# Nanobody mutations at the surface of a cupin barrel

A loop phenylalanine, with several nanobody side chains gathered around its ring, marks this site on the target, a Cupin 2 conserved barrel domain-containing protein from the Closterium peracerosum-strigosum-littorale complex. All structures and outcomes here are computed predictions that no experiment has checked.

Target sequence: MCFTERPVVQKINKLYQENFGFGGLVHVTLSGAVHHGNKGVEVWLQTFAPGYATNVRSQEQDTVVVVLRGEGALRFRPNHTDHVSPAPFESTPFRANSTVIIPRNTVHQLVNSSKKRLQFLHIFGKPPIRFREFASWEEAQGKKVFPGPFDRKCLPGSFFGGHRASPSQDM

Starting nanobody (VHH): DVQLQESGGGLVQAGGSLRLSCAASGSSLSFSSMGWWRQAPGKEREFVARISHNGGTYLADSVKGRFTISIDSAENTLALQMNRLKPEDTAVYYCFAQSVDEYWGQGTQVTVSS

Co-folded model of the target and the binder:
Amino acid sequence: MCFTERPVVQKINKLYQENFGFGGLVHVTLSGAVHHGNKGVEVWLQTFAPGYATNVRSQEQDTVVVVLRGEGALRFRPNHTDHVSPAPFESTPFRANSTVIIPRNTVHQLVNSSKKRLQFLHIFGKPPIRFREFASWEEAQGKKVFPGPFDRKCLPGSFFGGHRASPSQDM
Amino acid sequence: DVQLQESGGGLVQAGGSLRLSCAASGSSLSFSSMGWWRQAPGKEREFVARISHNGGTYLADSVKGRFTISIDSAENTLALQMNRLKPEDTAVYYCFAQSVDEYWGQGTQVTVSS
Repeated sequence: MCFTERPVVQKINKLYQENFGFGGLVHVTLSGAVHHGNKGVEVWLQTFAPGYATNVRSQEQDTVVVVLRGEGALRFRPNHTDHVSPAPFESTPFRANSTVIIPRNTVHQLVNSSKKRLQFLHIFGKPPIRFREFASWEEAQGKKVFPGPFDRKCLPGSFFGGHRASPSQDM
Repeated sequence: DVQLQESGGGLVQAGGSLRLSCAASGSSLSFSSMGWWRQAPGKEREFVARISHNGGTYLADSVKGRFTISIDSAENTLALQMNRLKPEDTAVYYCFAQSVDEYWGQGTQVTVSS
């Protein structure tokens, strides 16, 4: 049985850690529908290496990001576009001890342009998380990504590296 | 500093197949995704396919069912298998990697003859 509906206490360092982006993204699902049967919220702990940026994306859930360490920026598509504006997105910096509020269906990108690791919590309403990915900032609708990239299958314990034939994780 | 190098382009008859490769090299390879864009003569560059670091794929409608994108994580190489090629697929194909900075290869020519 991959999950239990009983209350549990978990040590974060004992949870399954996924390494992505050639080591540029470290992801831990702290609570999710597949791992934990949590149908109300999904919570990730993520660490971005210097230079890592997400795809340009949106999700149907409201999102709160709590920045724990480091700094980065939120890029987002404005609600209306000035057709004479050269910029396809606005950018707002953030640092540790900030919250980043991302309304549902906002096309956005999280970036770490600093020389230090960036670590934060993502908190989503109602899993499963329904993403759209955009080939460019100008693409109108994006393409659905489902099932989402994380919390896709039950991964018990302290395994690394997803579906690789041989282990290649470090971090 | 990141460099992307494409290979595998060439001339092929309609209905044929080609496999493009893209090798990424450099001191820091922190990509959320890699993919392919193409540019036909007189046209704007268009999206072809993307694979995210977690294995999720995203293909343009015009190539869905014919093209397959994959990554060999052991060799840090991106591949595009192109089957049932049409003359409309003729273009320069560019490898792309998503980071804070966007990285592009120099392009490889694919020509599909009737």

Numbering runs sequentially along each chain and follows no antibody scheme. At the start, the binder's CDR1 loop lies against that phenylalanine, F22, and target residues Y52 to N55. CDR2 reaches target F20, E133 and E139, while CDR3 meets target G51. Each design is made from the current lead, initially the starting nanobody.

1. What does L29W/V100I do, given that binder L29 grazes target F22, while binder V100 rests on target G51 and S113 and shares a backbone hydrogen bond with G51? The design is predicted to bind worse and is dropped. W29 only brushes target F22 and G23. I100 adds contacts with target V111 and R75 but loses the G51 bond, and binder Y58 loses its bond to target E139. Extra bulk may displace CDR3, though neither mutation is tested alone.

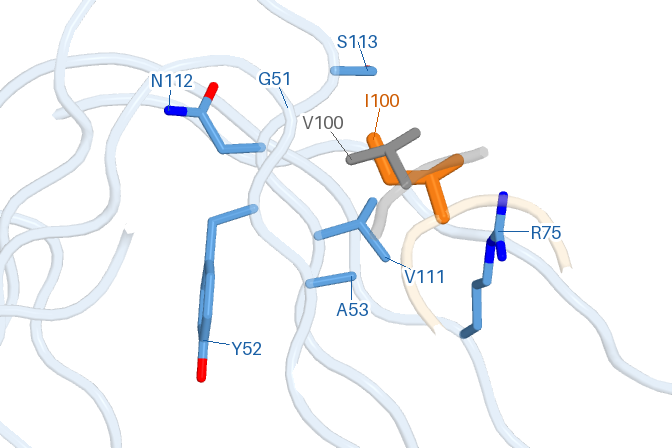
V100I near target G51, R75, V111 and S113, with the old side chain gray, the new one orange and target residues blue. In every panel, a dashed line is a polar contact in that particular model; some don't hold up in repeat predictions, and the text doesn't count them.

2. Binder F31 in CDR1 lies against target F22; what follows from F31G? It is predicted to weaken binding greatly, so F31 stays. The variant has no reliable modelled position on the target. Glycine removes the ring and loosens the backbone, so lost aromatic packing and a floppier loop are both plausible causes.

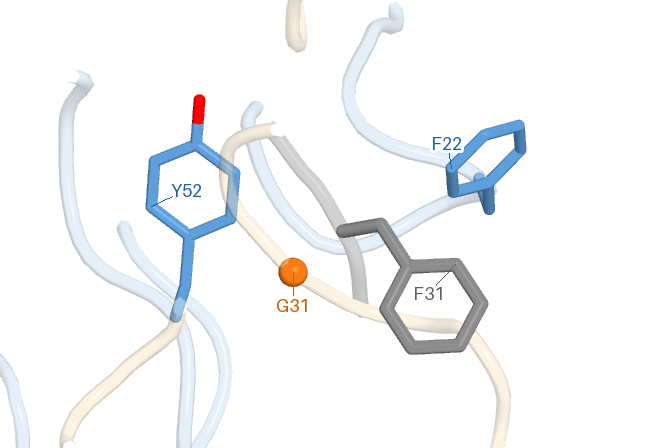
F31G beside target F22 and Y52.

3. How does Q98N fare in CDR3, where binder Q98 lightly touches target A53, T54, N55 and Q109? The mutation is computed to be unfavorable and is not kept. Asparagine carries the same amide on a shorter chain and stays near all of these residues except A53. So small a change in contacts does not explain the result.

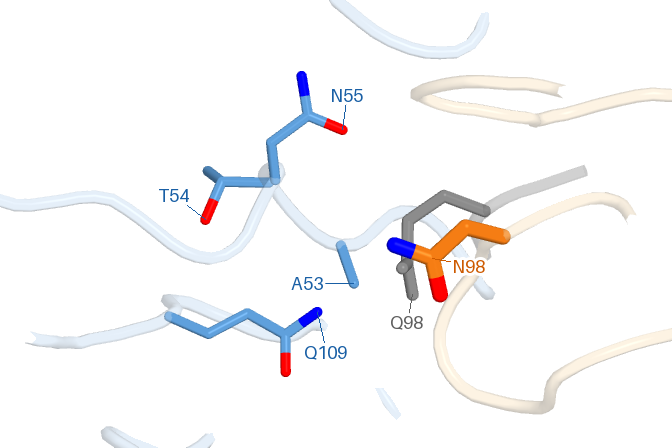
Q98N with target A53, T54, N55 and Q109.

4. Binder R50 in CDR2 forms a salt bridge with target E133 and a hydrogen bond to the backbone of target F134; what happens with R50K? The modelled interface improves, and this design becomes the current lead. Lysine keeps both interactions, and binder W37 gains contact with target S136. Its compact charged tip may fit here more easily than arginine's broad guanidinium group.

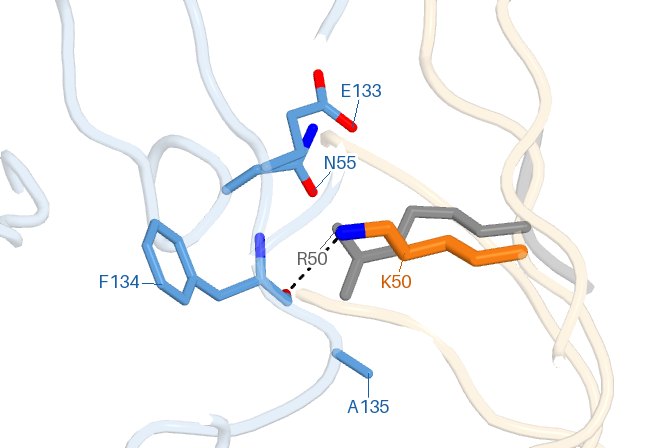
R50K among target N55, E133, F134 and A135.

5. What is the effect of S30A/V100A, where binder S30 leans on target Y52 and binder V100 contacts target G51 and S113? The pair is predicted to strengthen binding, and both mutations carry forward. A30 still meets Y52. A100 keeps the backbone bond with G51, gives up S113 and bonds through its backbone to target R75, while binder S99 loses its bond to G51. A methyl group may suit the tyrosine ring, or a smaller residue may let CDR3 settle; the credit cannot be divided.

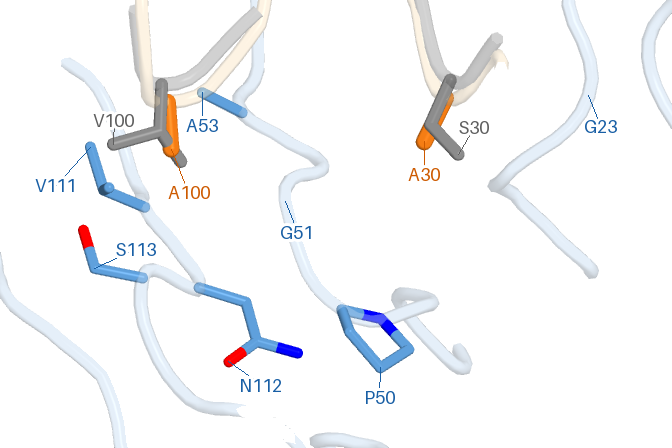
S30A/V100A with target G23, P50, G51, V111 and S113.

6. Binder S99 now only skims target G51, A53 and Q109; how does S99I turn out? The design is predicted to bind far worse, and serine remains. No dependable arrangement of the complex emerges. A branched, nonpolar side chain may crowd this spot or reshape CDR3 next to its backbone bond with target G51.

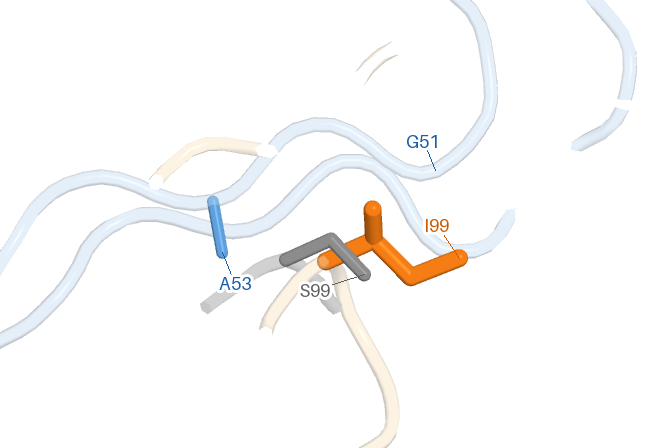
S99I next to target G51 and A53.

7. What comes of S32Y, when binder S32 sits against target Y52 and T54 and hydrogen bonds to the target's A53 backbone and to both backbone and side chain of N55? It is computed to be strongly unfavorable and is discarded. The binder can no longer be placed with confidence. Serine's short hydroxyl probably fits a tight polar niche that cannot hold a tyrosine ring.

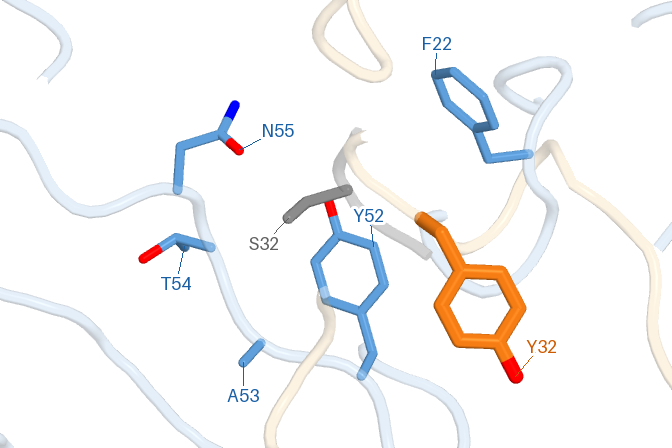
S32Y laid onto the earlier design's pose, with target Y52, A53, T54 and N55.

8. Binder S28 grazes target P50, and binder K50 engages target E133 and F134; what does S28L/K50Y bring? The modelled interface deteriorates sharply, leaving the current lead in place. L28 finds no lasting partner. Y50 hydrogen bonds to E133 and touches target K143, but the salt bridge and the F134 bond vanish. The binder shifts, and its A30 leaves target Y52. Losing the positive charge is a likely cause, although L28 may contribute.

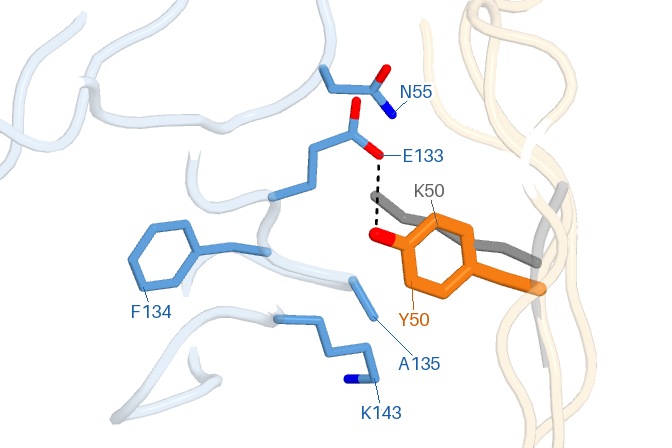
K50Y with target E133, F134 and K143.

9. How does CDR2 respond to H53N/N54G, given that binder H53 contacts target F20 and F150, and binder N54 contacts target F20 and P149? This design is predicted to bind better and takes over as the current lead. N53 stays against F20 and hydrogen bonds to target Y52, while G54 only brushes F20 and P149. The amide may be better placed than histidine's ring, or glycine may ease the loop's turn; the two effects are not separated.

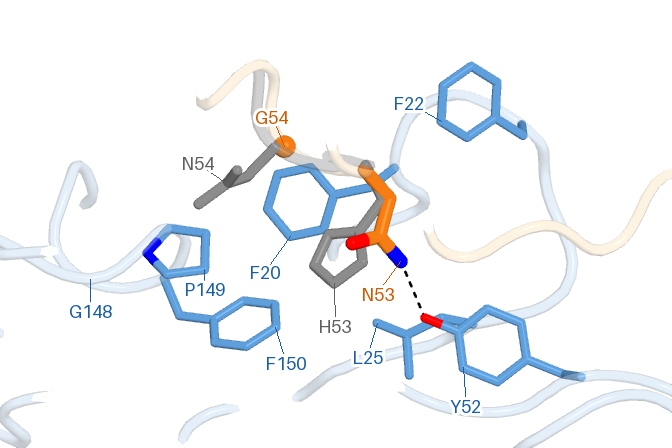
H53N/N54G near target F20, Y52, P149 and F150.

10. With binder S28 just reaching target P50, and binder S99 just reaching target G51, A53 and Q109, what results from S28L/S99V? The pair is predicted to weaken binding severely, and both serines stay. No trustworthy pose is found. Valine branches close to the backbone as isoleucine does, so the resemblance to S99I suggests crowding at position 99. However, S28L also appears in design 8 and cannot be cleared.

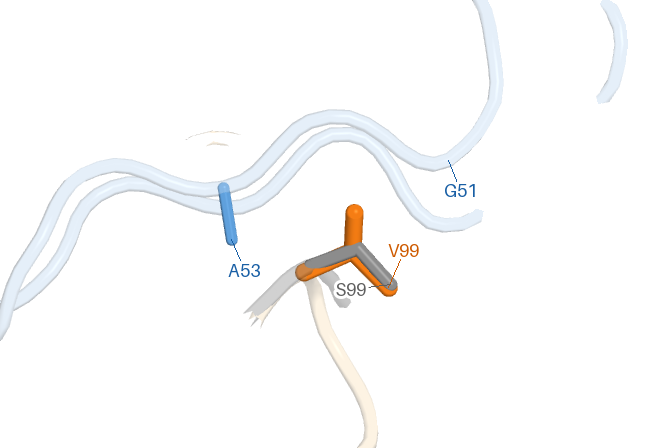
S99V beside target G51 and A53.

11. Binder G54 makes only glancing contact with target F20 and P149; what does G54F change? Predicted binding is about the same, and the current lead keeps glycine. F54 nestles among target W44, F131, V145, P149 and F150, while binder W37 loses its packing against target A135. The new hydrophobic contacts may be offset by the cost of rearranging the loop, so a larger contact surface need not mean a better design.

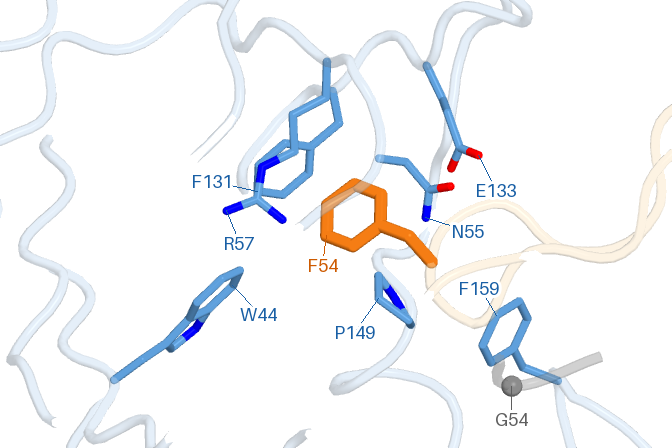
G54F, with the old binder laid onto the new pose, near target W44, F131 and P149.

12. What happens under S33D/L59T, where binder S33 hydrogen bonds to target N55 and binder L59 lightly touches target K143? The modelled interface deteriorates, and neither mutation is retained. D33 merely grazes N55, and T59 has no stable contact. Binder S32 and S52 also lose bonds to the N55 side chain, and binder T57 loses its backbone bond to K143. Aspartate, which cannot donate a hydrogen bond as serine does, may upset this network, though L59T could share the blame.

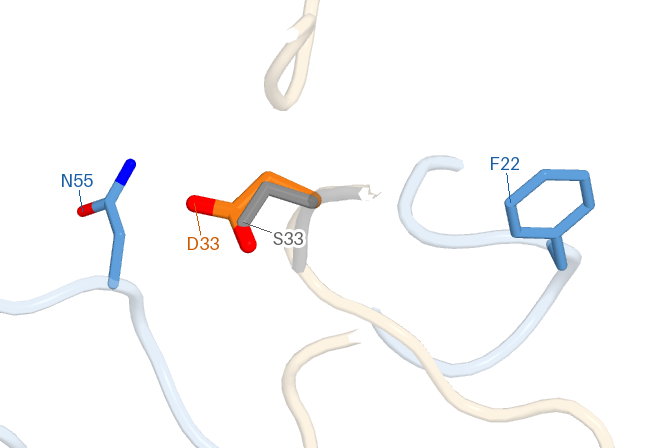
S33D with target F22 and N55.

13. Binder K50 pairs with the charge of target E133 and bonds to the backbone of target F134; how does K50S compare? It is predicted to bind much worse, so lysine stays. S50 makes no steady contact, binder Y58 lets go of target E139, and binder T57 loses its bond to target K143. Together with the arginine and tyrosine variants, this suggests that the position needs both reach and positive charge.

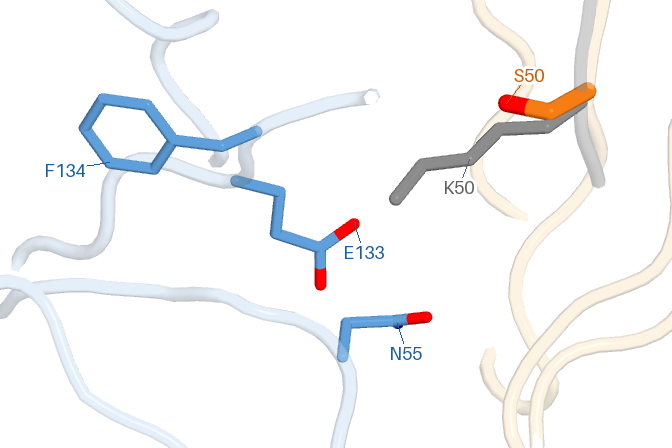
K50S with target N55, E133 and F134.

14. What does S28A do in CDR1, where binder S28 brushes target P50? The mutation is computed to be roughly neutral and is not adopted. A28 has no persistent contact with the target. The serine hydroxyl probably contributes little at this edge of the site, though that does not show that a larger leucine is harmless.

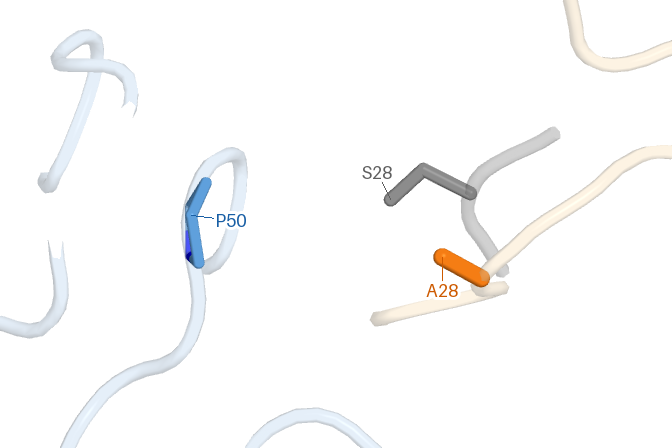
S28A beside target P50.

15. Binder G56 in CDR2 has no regular partner on the target; what follows from G56K? It is predicted to strengthen binding and joins the current lead. K56 lies along target V145 and P149 and hydrogen bonds to the backbone of target P147. Meanwhile, target N55 gains a bond from the backbone of binder S32 and loses one from binder S52. Lysine plausibly suits this patch because its hydrocarbon stem covers nonpolar residues while its amine reaches a carbonyl.

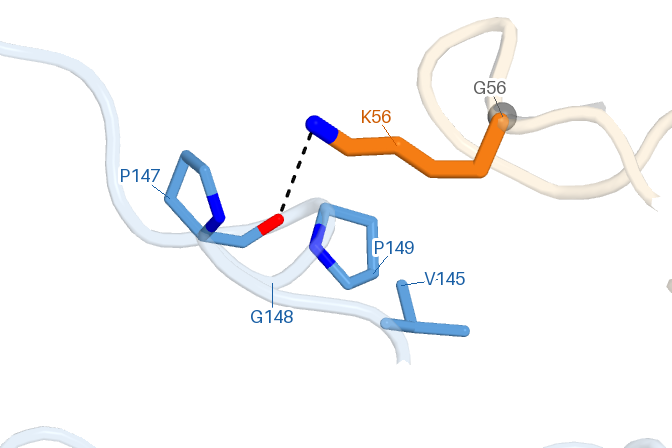
G56K with target V145, P147, G148 and P149.

16. How does N53S/Y58G fare, when binder N53 contacts target F20 and Y52, and binder Y58 rests on target F134, A135, E139 and K143 while hydrogen bonding to E139? The pair is computed to be highly unfavorable and is rejected. S53 keeps F20 but loses the Y52 bond, G58 has no lasting contact, and CDR1 loses some contacts with target F22 and N55. Removing the broad tyrosine ring probably matters, but its effect is not isolated from that of N53S.

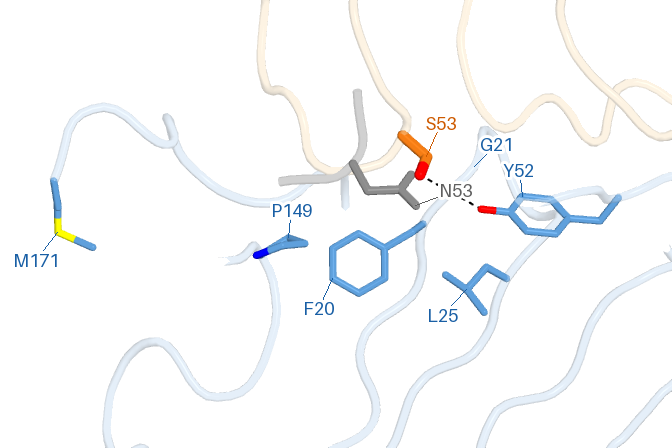
N53S near target F20, L25 and Y52.

The best design overall is design 15, which carries S30A/R50K/H53N/N54G/G56K/V100A. It is predicted to bind far better than the starting nanobody, and its interface is modelled with confidence.

Final sequence: DVQLQESGGGLVQAGGSLRLSCAASGSSLAFSSMGWWRQAPGKEREFVAKISNGGKTYLADSVKGRFTISIDSAENTLALQMNRLKPEDTAVYYCFAQSADEYWGQGTQVTVSS

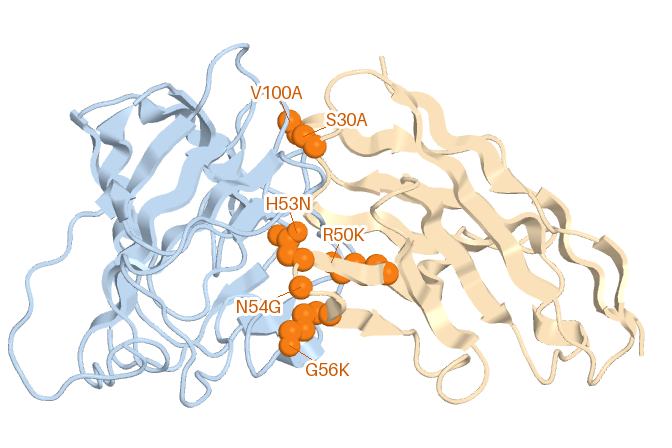
The final complex, with the target pale blue, the binder pale orange and side chains that differ from the start as orange spheres.

Against this target, the predictions favor a binder anchored through CDR1 and CDR2. In CDR1, that means an aromatic F31 against target F22, a small S32 bonding to target A53 and N55, and probably a neutral hydrogen bond donor at position 33. In CDR2, it means a long, positive side chain at position 50 facing target E133, with lysine preferred to arginine, and a lysine at 56 across target V145 and P149. Paired mutations give less direct support for binder Y58 against target E139, for N53 with G54, and for alanines at 30 and 100.

The predictions argue against bulk at binder position 32, branched nonpolar residues at 99, shortening Q98, and removing the ring at 31 or the charge at 50. Alanine at 28 and phenylalanine at 54 are tolerated but bring no predicted gain.